# Shaping a nanobody against LivG

The target was LivG, a probable ATP-binding protein of branched-chain amino acid transport: MSADETTAQSVDDPDADIEREGERILSVEGVGKRFSGLQALDDVDMTVNRGEIIGLIGPNGAGKTTLFNCISGAFPPTSGTVRLDGEVISGLPAHKVARAGLARTFQITRPLEELTVVENAMVGAHIHTRRRSEAREIAMENLEFVGLADKADEEAGELTVGAQKRLELARAVSTRPEILLLDEIMAGLTPSESKQMLDLFRQLRERGTSLLIIEHDMKAIMNISDYVKVLDQGKGIAFGAPETVVEDDRVIEAYIGGFDVDA

The starting binder was a nanobody of 117 residues: QLQLVESGGGLVQAGGSLRLSCTASGSFDSAGWFRQGPGKEREFVAVIPWGPGYTYYVDSVKGRFTISRDNAKNTLYLQMNSLKSEDTAVYYCAAAEGDGSEPSTYWGKGTRVTVSS

Residues are numbered sequentially along each chain, not by an antibody scheme. Nothing was measured at the bench, and every structure and change in binding was computed.

The site lay mainly on helices near the target's C-terminus. Binder Trp50, Tyr54 and Tyr56 covered a hydrophobic patch formed by target Met218, Met222, Val246, Ile252 and Tyr255. Binder Phe34, Val47, Ala94, Ala96 and Thr105 surrounded target Phe259, while the nanobody's third hypervariable loop, CDR3, reached the target loop containing Asn60.

## The hydrophobic patch and CDR3

The first candidate swapped glycine 51 to isoleucine and threonine 105 to serine. Relative to the starting design, this made a much poorer predicted binder. Binder Gly51 had made no lasting contact, whereas Thr105 had rested against target Phe259 and Asp260 and hydrogen-bonded to the latter's backbone. The variant could not be placed reliably. Serine lacks threonine's methyl group, and isoleucine restricts a backbone that glycine leaves flexible, so either swap could have been responsible.

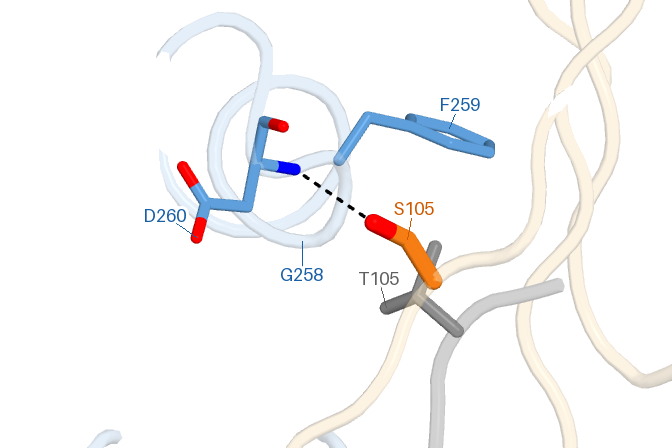
Threonine 105 to serine is shown near target Phe259 and Asp260, with the old side chain gray, the new one orange and the target residues blue. In every panel, a dashed line is a polar contact in that particular model; the description keeps to bonds found in a majority of the models.

The next candidate changed serine 30 to lysine, tyrosine 54 to aspartate, tyrosine 56 to leucine and glutamate 97 to asparagine. These swaps greatly weakened predicted binding. Binder Ser30 and Glu97 had only grazed the target, but Tyr54 had covered target Met222 and Val246, and Tyr56 had touched Ile252 and hydrogen-bonded to the Val246 backbone. No dependable pose emerged, perhaps because two rings had been removed and a charge set beside a nonpolar surface.

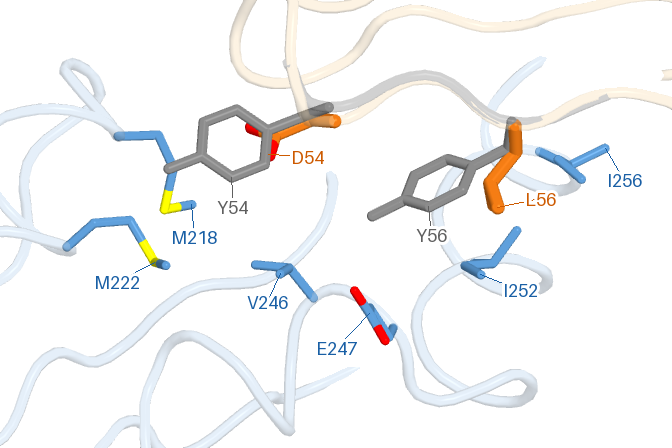
Tyrosine 56 to leucine and tyrosine 54 to aspartate are overlaid on the earlier pose near target Met222, Val246 and Ile252.

Tyrosine 56 to phenylalanine was then paired with proline 103 to tyrosine. According to the prediction, this variant bound worse than the starting design. Its placement was uncertain. Phenylalanine lacks the hydroxyl with which tyrosine could bond to the target's Val246 backbone, and a large ring may have fitted poorly where binder Pro103 had met target Asn60 and Gly61.

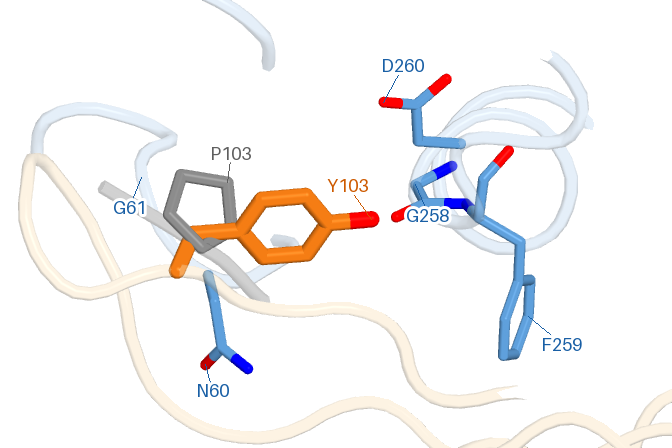
Proline 103 to tyrosine is overlaid on the earlier pose beside target Asn60 and Gly61.

Another candidate swapped tryptophan 50 to alanine and glycine 98 to phenylalanine. The computed outcome was a large loss of binding. Binder Trp50 had spanned target Met218, Val246 and Tyr255 and hydrogen-bonded to the last, while the Gly98 backbone had bonded to target Asn60. Alanine cannot fill the space of an indole ring, which offered a plausible explanation, although the swaps were not separated and the pose was unresolved.

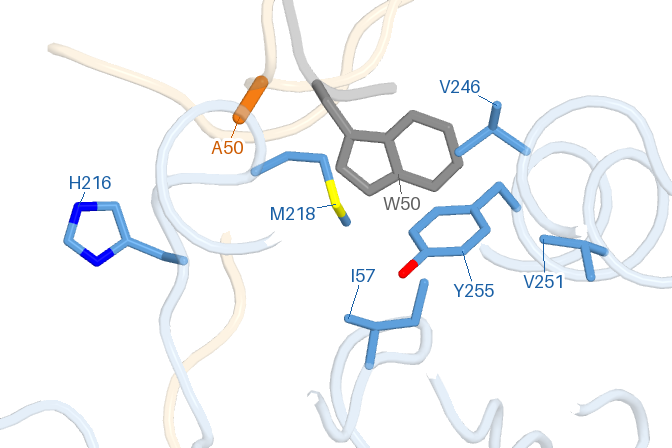
Tryptophan 50 to alanine is overlaid on the earlier pose among target Met218, Val246 and Tyr255.

## Around target Phe259

Tyrosine 54 to isoleucine, alanine 95 to phenylalanine, alanine 96 to tryptophan and threonine 105 to leucine came next. Modelled binding strength was lower than for the starting design. Binder Ala96 and Thr105 had lain against target Phe259, with Ala95 at its fringe, so three larger side chains may have crowded it. The swaps also removed the Thr105 hydroxyl and the Tyr54 ring, and no trustworthy pose distinguished these possibilities.

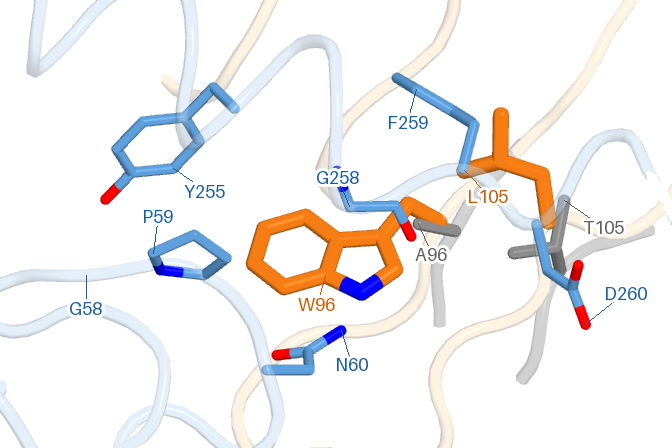
Alanine 96 to tryptophan and threonine 105 to leucine are overlaid on the earlier pose near target Gly258, Phe259 and Asp260.

With alanine 96 to leucine and serine 101 to aspartate in place, predicted binding stayed about level. Binder Leu96 still touched target Phe259 and also reached Gly258, while Asp101 lost the serine's faint contact with target Leu38. Position 96 apparently had room for a longer side chain, but neither swap was kept.

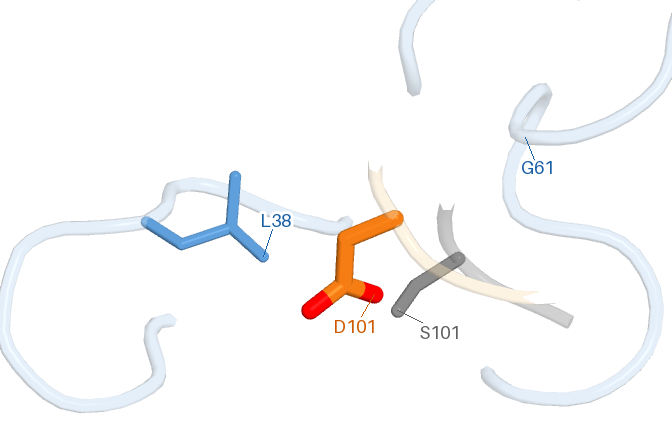
Serine 101 to aspartate is shown with target Leu38 and Gly61.

## Target Tyr255 and the Asn60 loop

The following candidate combined tryptophan 50 to alanine, tyrosine 54 to serine, glycine 100 to serine and threonine 105 to asparagine. It was predicted to be a far poorer binder than the starting design. No convincing pose was found. Binder Gly100 had only brushed target Gly61, and Thr105 had held Phe259 and Asp260. Stripping two aromatic rings from the hydrophobic patch seemed the likeliest cost.

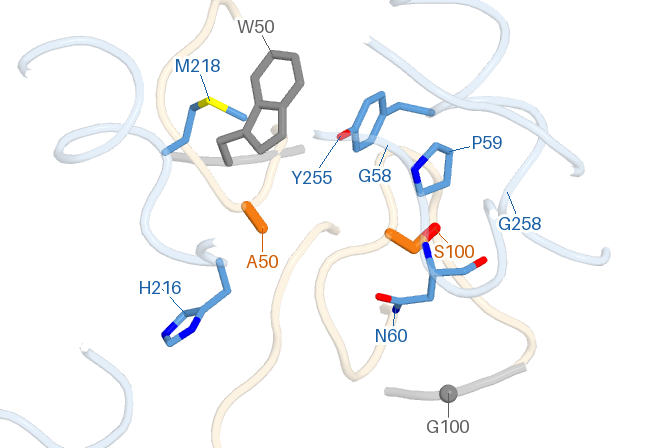
Tryptophan 50 to alanine and glycine 100 to serine are overlaid on the earlier pose with target Asn60, Met218 and Tyr255.

Swapping proline 49 to leucine and proline 103 to serine greatly strengthened predicted binding. Binder Leu49 retained the contact with target Tyr255 and added Ile252, as suits a longer aliphatic side chain. Binder Ser103 still touched target Asn60 but no longer Gly61.

The pose also shifted. Binder Val47 gained target Ile256 and Trp107 gained Phe259, while binder Tyr54 left target Met222 and Thr105 left Asp260. Better nonpolar packing or a freer backbone might have explained the gain. Both swaps were carried forward in the best design so far.

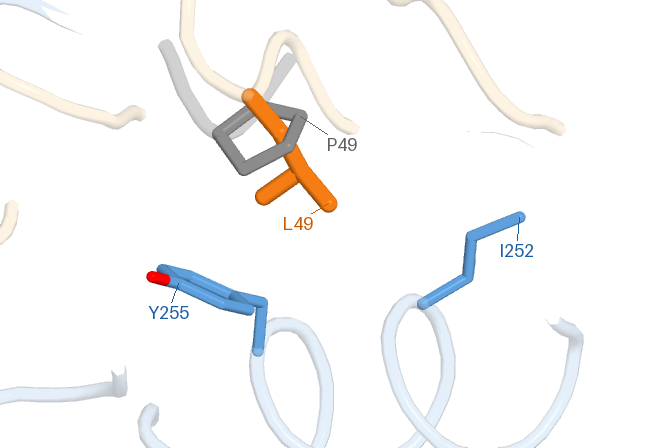
Proline 49 to leucine is shown beside target Ile252 and Tyr255.

On that background, tyrosine 54 to serine and glycine 98 to tyrosine gave a variant predicted to bind worse than the best design so far. Binder Tyr98 settled against target Asn60 and His216, which glycine had hardly reached, and Thr105 regained its bond to the target's Asp260 backbone. However, binder position 54 lost target Val246, and Trp107 lost its packing against Phe259. These losses may have outweighed the gains.

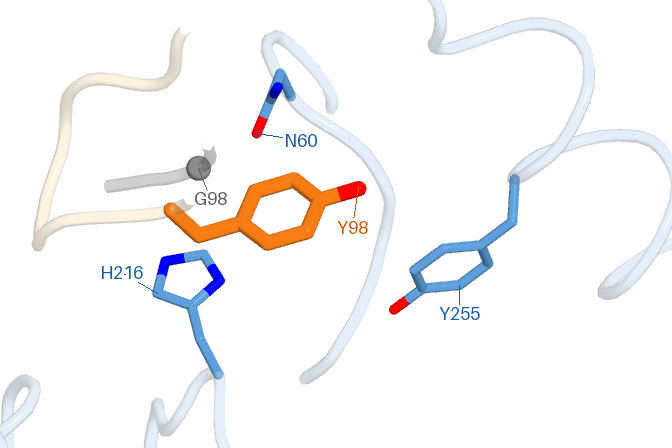
Glycine 98 to tyrosine is shown with target Asn60, His216 and Tyr255.

The next swaps were alanine 31 to leucine, tryptophan 50 to glutamate, tyrosine 54 to tryptophan and glutamate 97 to asparagine. The modelled outcome was a large loss, and the variant's placement was doubtful. Binder Trp50 had covered target Met218, Val246, Val251 and Tyr255, a setting probably unsuited to a carboxylate. The other swaps could have contributed, since binder Tyr54 had touched target Val246, the Glu97 backbone had bonded to Asn60, and Ala31 had skimmed Phe259.

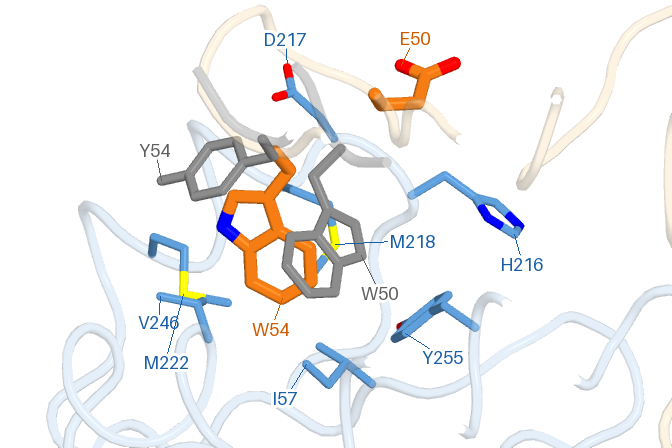
Tryptophan 50 to glutamate and tyrosine 54 to tryptophan are shown near target Met218, Met222, Val246 and Tyr255.

## The target backbone around Gly258

Alanine 96 to arginine was paired with glutamate 97 to arginine. Predicted binding strength was higher than for the best design so far. Binder Arg96 lay against target Gly258 and Phe259 and hydrogen-bonded to the Gly258 backbone. Arginine plausibly suited this spot because its stem can pack while its tip donates hydrogen bonds. Binder Arg97 made no stable contact, giving up the backbone bond to target Asn60, and Trp107 lost its packing against target Phe259. Both arginines were retained.

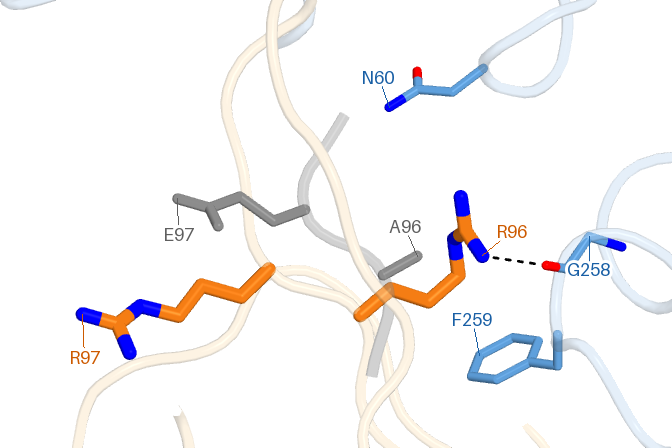
Alanine 96 to arginine and glutamate 97 to arginine are shown with target Asn60, Gly258 and Phe259.

With serine 30 to aspartate, glycine 98 to phenylalanine, aspartate 99 to threonine and threonine 105 to asparagine added, predicted binding rose. Binder Asn105 stayed against target Phe259 and bonded to the backbones of Gly258 and Val261, consistent with an amide's ability to both donate and accept. Binder Phe98 met target His216, whereas Asp30 made only glancing contacts and Thr99 none that lasted.

Elsewhere, binder Arg42 formed a salt bridge with target Asp260, Phe34 gained Ile256, and Val47 lost Phe259. Binder Arg96 left target Gly258 to bond with the Tyr255 backbone. All four swaps were kept. Phe98 and Asn105 had each appeared in a much poorer candidate, but both times alongside the loss of binder Trp50.

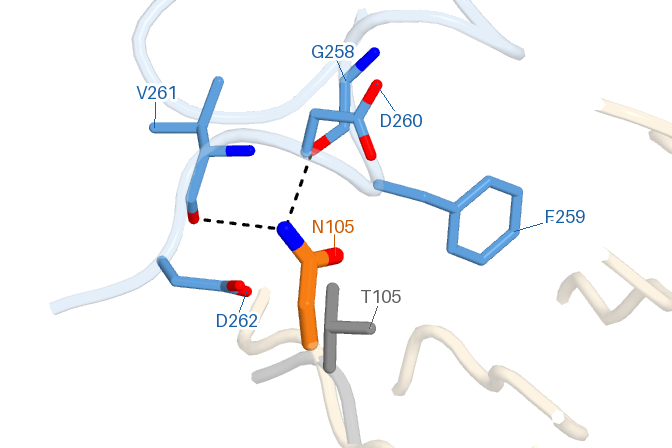
Threonine 105 to asparagine is shown beside target Gly258, Phe259, Asp260 and Val261.

A further candidate changed tyrosine 56 to tryptophan, arginine 96 to phenylalanine, phenylalanine 98 to leucine and serine 103 to glycine. Relative to the best design so far, it was a much poorer predicted binder. Binder Trp56 kept target Ile252 but lost the Val246 backbone bond, and Phe96 abandoned target Tyr255 and Phe259 for Asn60. Binder Leu98 still touched target His216, Gly103 kept only its backbone bond to Asn60, and Ser101 lost a bond to Thr65. The pattern suggested that nonpolar bulk could not replace well-placed hydrogen bonds.

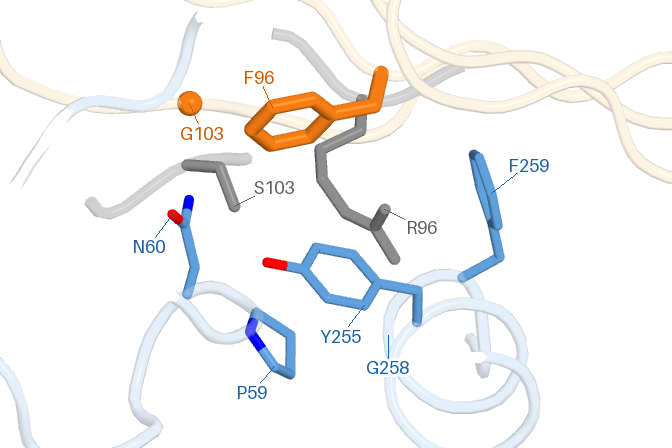
Arginine 96 to phenylalanine and serine 103 to glycine are shown with target Asn60, Tyr255 and Phe259.

Swapping tryptophan 50 to alanine, tyrosine 54 to serine, arginine 96 to leucine and glycine 100 to proline sharply weakened predicted binding. No reliable pose remained. Besides taking two rings off the hydrophobic patch, the swaps probably disrupted the bonds from binder Arg96 to the target's Tyr255 backbone and from the binder's Gly100 backbone to target His216.

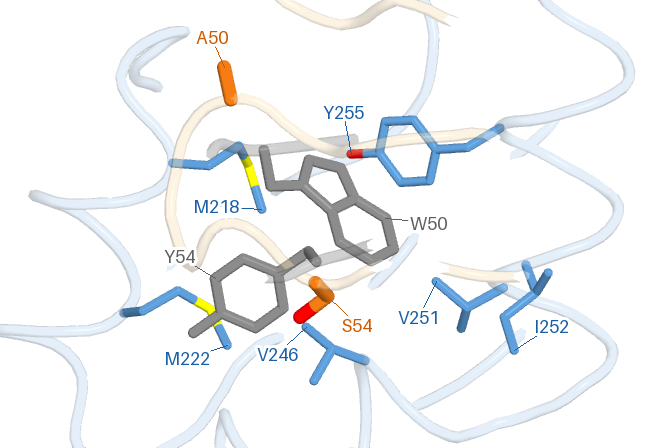
Tryptophan 50 to alanine and tyrosine 54 to serine are shown near target Met218, Val246, Val251 and Tyr255.

## The whole interface

The best design overall carried Asp30, Leu49, Arg96, Arg97, Phe98, Thr99, Ser103 and Asn105. It was predicted to bind far better than the starting design, with moderate confidence in its interface.

Its sequence was: QLQLVESGGGLVQAGGSLRLSCTASGSFDDAGWFRQGPGKEREFVAVILWGPGYTYYVDSVKGRFTISRDNAKNTLYLQMNSLKSEDTAVYYCAARRFTGSESSNYWGKGTRVTVSS

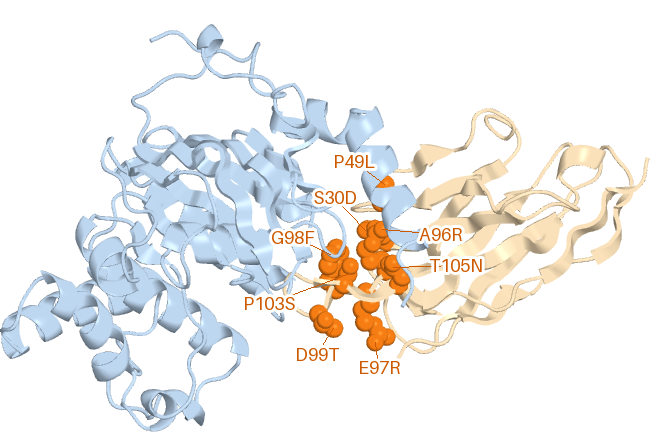
The final complex is shown with the target pale blue, the binder pale orange and the side chains that differ from the start as orange spheres.

The predictions favored aromatic cover for the target's hydrophobic patch, supplied by binder Trp50, Tyr54 and Tyr56, with Leu49 against target Tyr255. They also favored a nonpolar seat for target Ile256 and Phe259, built from binder Phe34, Phe44, Val47, Ala94 and Trp107. Around these, the preferred design bonded to the target backbone through Tyr56, Arg96 and Asn105, and matched binder Arg42 with target Asp260, aromatic Phe98 with His216, and small, polar Ser103 with Asn60.

The predictions disfavored candidates with small or charged residues at binder positions 50 and 54, a replacement for Tyr56, or an aromatic ring at 96. Because every candidate contained several swaps, these preferences applied to combinations, and the share of any single swap remained an inference.